# A nanobody against the chemotaxis protein CheW

The surface this nanobody covers on CheW from Gluconobacter wancherniae is largely nonpolar. Strands bearing isoleucine and proline run through it, bordered by a proline-rich loop and the end of the C-terminal helix. Nothing here rests on binding measurements: every structure and outcome is a prediction.

Target sequence: MEKVLIFTVGSQTYALDAACISEIRGKIQPTPLPGSPKEILGIINIRGKIFPVIDLGVRLSSDVVGEKKVIIIVESKEKSIGILVDNVSDIEDSSKFTLQNLPSTTPKNIQNLVTAIMSEGDRMIFFLEAEKIISEIAAV

Starting nanobody: EVQLVESGGGLVQAGGSLRLSCAASGSSLNFLIMGWYRQAPGKQRVVVASIFSDGIIIYSNSVKGRFTISRDNAKNTVYLQMNSLKPEDTAVYYCWLLMEGDKDYWGQGTQVTVSS

The two are predicted to dock like this:
Amino acid sequence: MEKVLIFTVGSQTYALDAACISEIRGKIQPTPLPGSPKEILGIINIRGKIFPVIDLGVRLSSDVVGEKKVIIIVESKEKSIGILVDNVSDIEDSSKFTLQNLPSTTPKNIQNLVTAIMSEGDRMIFFLEAEKIISEIAAV
Amino acid sequence: EVQLVESGGGLVQAGGSLRLSCAASGSSLNFLIMGWYRQAPGKQRVVVASIFSDGIIIYSNSVKGRFTISRDNAKNTVYLQMNSLKPEDTAVYYCWLLMEGDKDYWGQGTQVTVSS
């Protein structure tokens, strides 16, 4: 992992490995799948390819409802999903951050998707693994 | 023209199992999503399980851990293995197949009845 995409959901800042990102685009309205889990907004069609869309704020139980303006298309092991987030900031070198373990007080729903804290001075960024997000959808 | 053949429904006691299948026939079939919906009396038709061509699977919360969806792309067939069935699983089950160009196909439905 050499570069990370920095983005926000509610009041918290997150990062993804930029190598897992195939596209970043403005929100388009998903087609609902009635009866699906509440964090699954539905499906979107981008140039003939169909992606399920996850509302990351709902999945992470964000305390602040954000603007939900951006969809990040992530891919791991030839599977792809859309992740709805509030805003995307920048791509930064991962080497500028120090990795730290999650505090023991971290909520369980965050621990299931977040594998590390990336810190630089006063900045604290939760690192999400795309594979964990994708595998949670594919879970039996 | 696409033709769908559903099978596997019926009457089963609570705790039992059933396996549904839905086979599509026709030429040039490439389904982006294959799935199962169900409709209980007086309720809307809702998704039970869907499987994407890249292998992503979405289950409704009510069936997760009990039902398993799978697809055989060579046979254009989708399966639903239903274990630990409950009376609340009683419904008409429909296969739903989505092709590119917003072309979708619905099975005629198969009744699943789970007695207590």

Numbering is sequential along each chain, not by an antibody scheme. At the start, the binder's CDR1 and CDR2 lie over target I43, I50 and P52, while framework residues V46, V47 and N61 meet the target loop from L33 to P37. Each candidate is compared with its parent, the best design so far.

## 1. Candidate I57->V

Binder I57, in CDR2, only grazes target I137 and A138. For the I57->V variant, the interface is predicted to be weaker. No reliable pose emerges, and such slight contacts do not explain the loss. The parent stays.

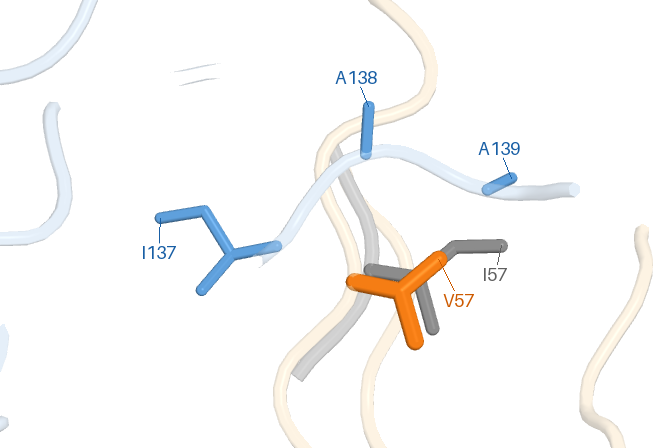
I57->V near target I137, A138 and A139, with the old side chain gray, the new one orange and target residues blue. Dashes in these pictures mark polar contacts in a single prediction; the discussion ignores those that don't recur across predictions.

## 2. Candidate M34->V and D54->V

Binder M34, in CDR1, has no lasting target contact, while D54, in CDR2, hydrogen-bonds to the backbone of target S80. If M34->V and D54->V are introduced, binding is expected to improve, and both enter the parent.

V34 also stays clear of the target. V54 rests against target F51 and S80 and forms a backbone-to-backbone hydrogen bond with S80. Binder I58 gains target P52, while binder V47 and I56 lose their packing on L33 and K79, respectively. Replacing a charge with a small nonpolar group beside F51 plausibly helps, but neither substitution is tested alone.

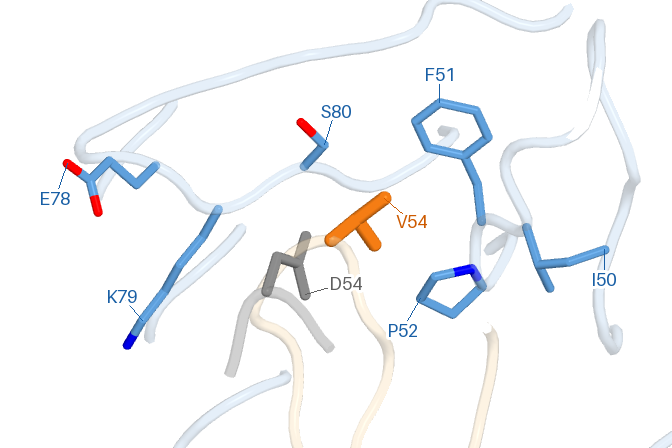
D54->V among target I50, F51, P52, K79 and S80.

## 3. Candidate L32->V

Binder L32, in CDR1, lies against target I50. What is modeled here is L32->V, and it appears to impair binding. The complex becomes uncertain, perhaps because valine is shorter and branches next to the backbone. Leucine is kept.

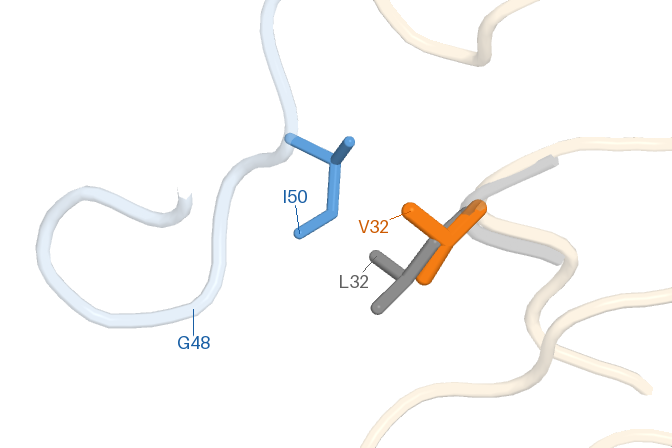
L32->V beside target G48 and I50.

## 4. Candidate D102->E

Binder D102, in CDR3, brushes target N45. For the D102->E variant, predicted binding is about the same. The longer acid still only skims N45, so its reach seems to add little, although binder K64 now meets target V140. The parent is unchanged.

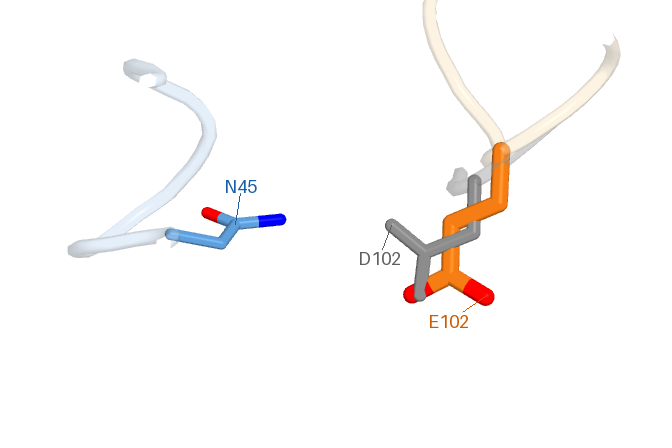
D102->E beside target N45.

## 5. Candidate I33->R and I57->M

Binder I33, in CDR1, packs against target I43 and I50, and I57 lightly touches I137 and A138. If I33->R and I57->M are introduced, binding is predicted to weaken sharply. The binder cannot be placed with confidence. A charged arginine against nonpolar isoleucines is a likely cause, though I57->M may contribute. Neither is kept.

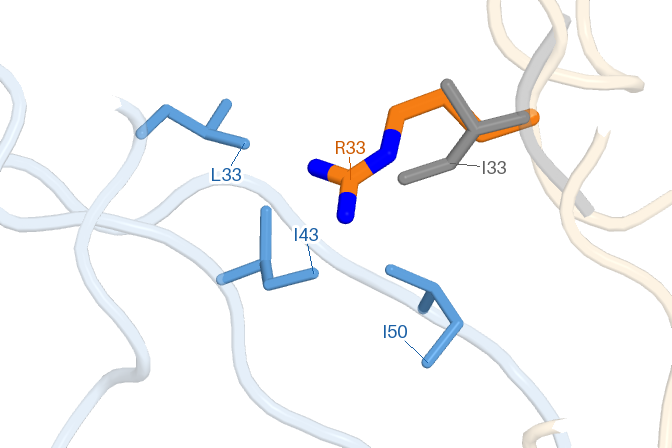
I33->R, laid onto the parent's pose, near target L33, I43 and I50.

## 6. Candidate I58->A

Binder I58, in CDR2, covers target I40 and P52. The change modeled is I58->A, and it appears to impair binding severely. No dependable pose remains. Alanine's lone methyl group probably cannot fill the space between these nonpolar residues, and the parent keeps isoleucine.

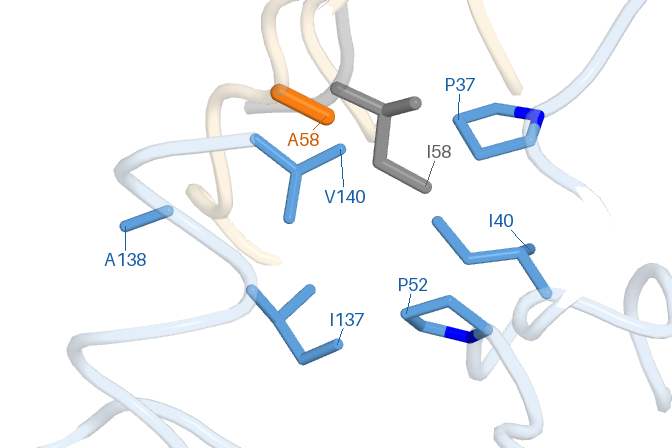
I58->A near target P37, I40 and P52.

## 7. Candidate L32->N

Binder L32 offers target I50 a purely nonpolar contact. For the L32->N variant, the interface is predicted to be far stronger, and this becomes the parent.

N32 still leans on I50 and also hydrogen-bonds to the backbone of target G48 and I50. Elsewhere, binder D102 gains a hydrogen bond to target N45. Asparagine resembles leucine in shape but ends in an amide, so it probably preserves the fit while satisfying backbone groups that neither leucine nor valine can.

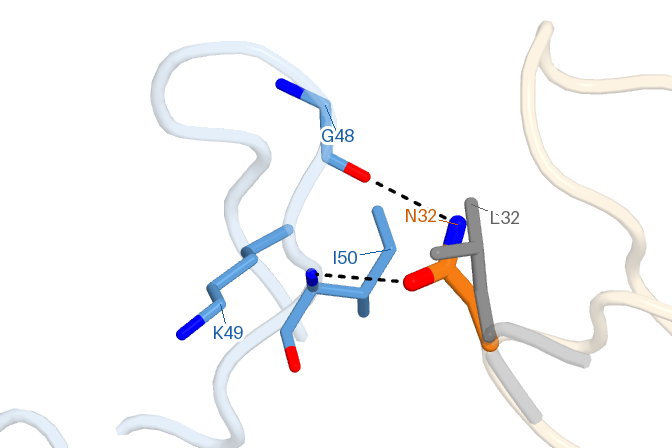
L32->N beside target G48, K49 and I50.

## 8. Candidate N30->G

Binder N30, in CDR1, makes no consistent contact with the target. If N30->G is introduced, binding is expected to stay about the same. Glycine makes none either, which may explain the tolerance, although binder N32 loses its hydrogen bond to the target I50 backbone. The parent stands.

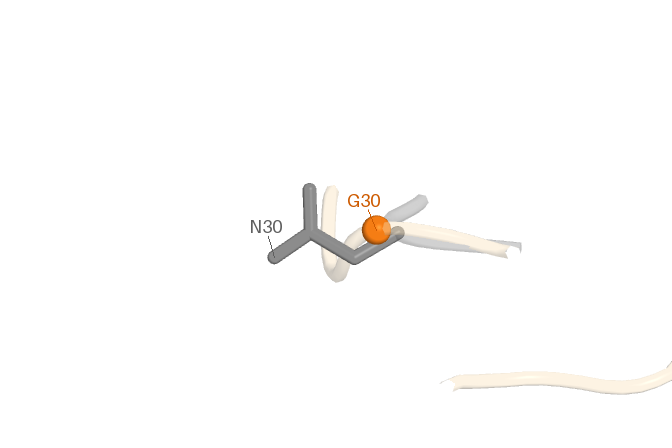
N30->G, with no target residue close enough to be drawn.

## 9. Candidate D102->E

In the current parent, binder D102 hydrogen-bonds to target N45. Modeled in this setting, D102->E appears to leave binding essentially unaffected. E102 merely grazes N45, while binder K64 picks up target V140 and binder L98 settles against target I50. These changes may offset one another. Aspartate stays.

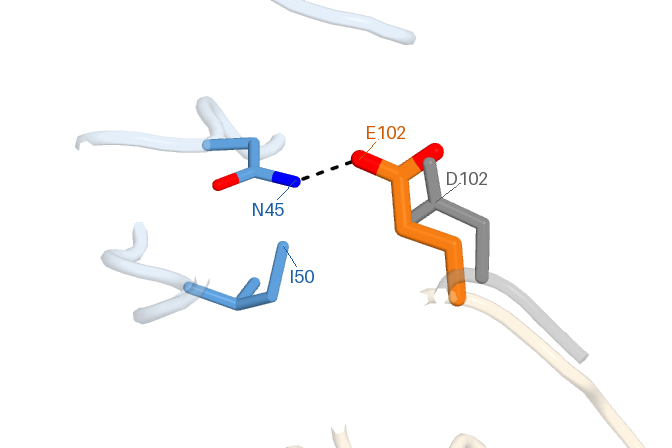
D102->E near target N45 and I50.

## 10. Candidate F52->I

Binder F52, in CDR2, spans target I43, I50 and P52. For the F52->I variant, predicted binding is far worse, with no trustworthy pose. Isoleucine is also hydrophobic, but it probably cannot cover the patch as a broad, flat ring does. Phenylalanine is retained.

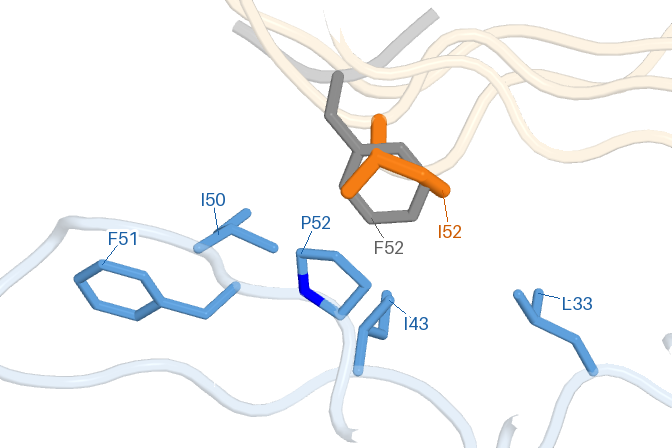
F52->I among target I43, I50, F51 and P52.

## 11. Candidate F52->L

The same binder ring, lying on target I43, I50 and P52, now gives way to leucine. If F52->L is introduced, binding is predicted to fall steeply, and the pose is again uncertain. Moving the branch point does not help, which suggests that the ring's size and shape matter. The parent stays.

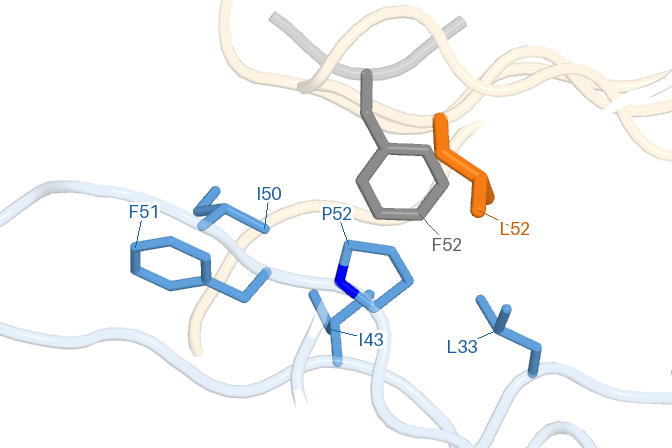
F52->L among target I43, I50, F51 and P52.

## 12. Candidate N32->F, V54->I and D102->N

Binder N32 hydrogen-bonds to the target backbone at G48 and I50, V54 sits against target F51 and S80, and D102 hydrogen-bonds to target N45. Modeled together, N32->F, V54->I and D102->N appear to impair binding greatly.

No convincing complex forms. Phenylalanine cannot make the amide's hydrogen bonds, isoleucine adds bulk and asparagine removes a charge, but their effects cannot be separated. All are discarded.

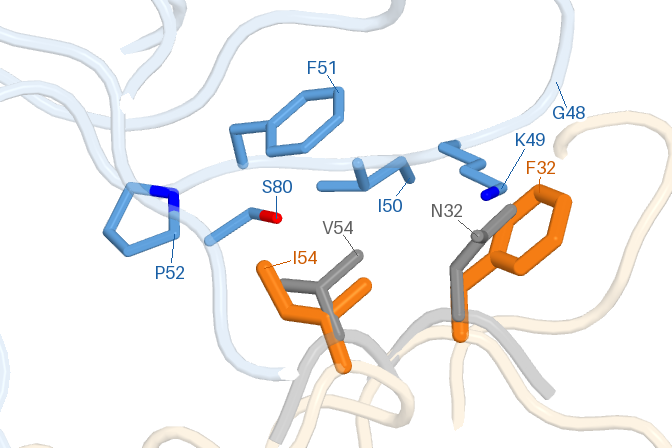
V54->I and N32->F near target G48, I50, F51 and S80.

## 13. Candidate V54->E and I58->E

Binder V54 contacts target F51 and S80, and I58 covers target I40 and P52. For the variant with V54->E and I58->E, the interface is predicted to be much weaker. Its pose is unresolved. Both substitutions put a carboxylate where a nonpolar group sat, and burying either charge would probably be costly. Neither carries forward.

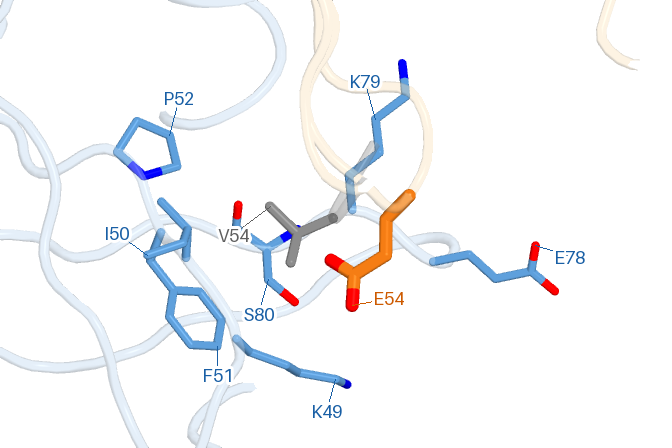
V54->E, laid onto the parent's pose, near target F51, K79 and S80.

## 14. Candidate F52->L, W96->F and L98->V

Binder F52 rests on target I43, I50 and P52. In CDR3, W96 grazes target L33, and L98 only just reaches I43 and I50. If F52->L, W96->F and L98->V are introduced, binding is expected to weaken greatly.

There is no credible pose. F52->L alone already gives a large predicted loss, so this says little about the other substitutions. The parent is retained.

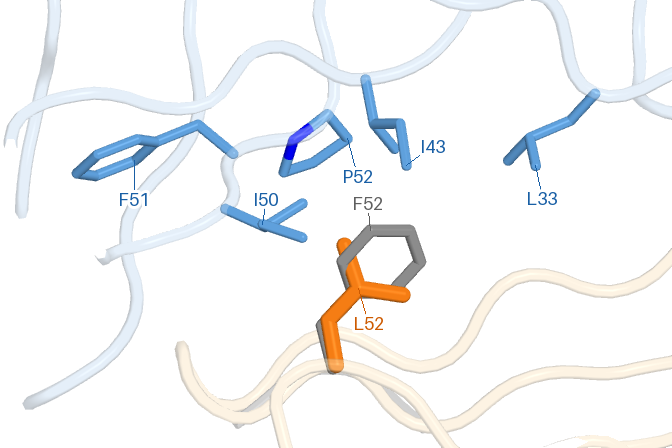
F52->L near target L33, I43, I50 and P52.

## 15. Candidate L98->M, M99->A and D102->E

In CDR3, binder L98 skims target I43 and I50, M99 has no stable target contact, and D102 hydrogen-bonds to target N45. What is modeled is L98->M with M99->A and D102->E, and the combination appears to enhance binding. It becomes the parent.

M98 packs against I43 and I50, while A99 stays off the target. E102 hydrogen-bonds to N45 and lies against N45 and I50. Methionine's longer, flexible chain may reach the nonpolar patch more easily. D102->E alone makes little difference, so the gain presumably needs at least one of its companions.

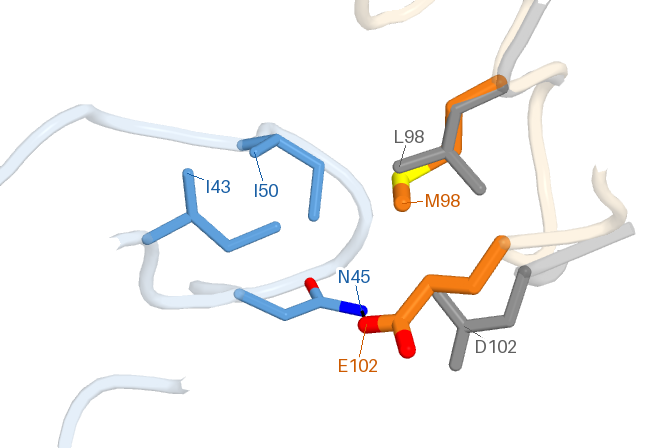
D102->E and L98->M near target I43, N45 and I50.

## 16. Candidate G55->E and Y59->W

In CDR2, binder G55 lightly touches target E78 and K79, and Y59 lies against target V140. For the variant with G55->E and Y59->W, predicted binding is far worse.

E55 packs against K79 and W59 still meets V140, but binder N32 loses its hydrogen bond to the I50 backbone. These contacts hardly explain so large a drop, since that bond also disappears in candidate 8 at little cost. Losing glycine's flexibility, placing an acid near E78 or enlarging the ring could each contribute. Neither substitution is kept.

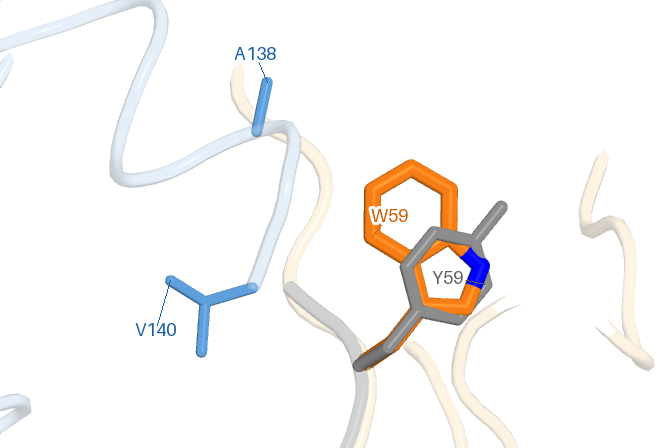
Y59->W beside target A138 and V140.

## What this target wants from a binder

The best design is candidate 15, which carries L32->N, M34->V, D54->V, L98->M, M99->A and D102->E. It is predicted to bind far better than the starting nanobody, with a confidently modeled interface.

Final nanobody: EVQLVESGGGLVQAGGSLRLSCAASGSSLNFNIVGWYRQAPGKQRVVVASIFSVGIIIYSNSVKGRFTISRDNAKNTVYLQMNSLKPEDTAVYYCWLMAEGEKDYWGQGTQVTVSS

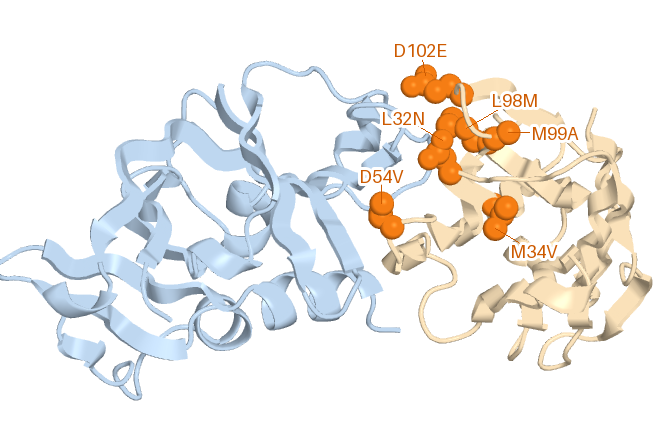
The final complex, with the target pale blue, the binder pale orange and side chains that differ from the start as orange spheres.

The predictions favor nonpolar cover over target I40, I43, I50 and P52. Binder position 52 does best with its aromatic ring, and position 58 with a substantial hydrophobic side chain. I33 and M98 complete this cover, and V54 sits against target F51 and S80, though these residues are only tested in combinations.

At the polar rim, the predictions favor asparagine at binder position 32, where it can hydrogen-bond to the target backbone at G48 and I50. Either acid serves at position 102, beside target N45. Binder V46, V47 and N61 hold the target's P34 to P37 loop but are never varied.

The models argue against replacing binder F52 with leucine or isoleucine, shrinking I58, or putting valine at 32 or 57. With less certainty, they also disfavor charges at binder positions 33, 54 and 58, and the pairing of glutamate at 55 with tryptophan at 59.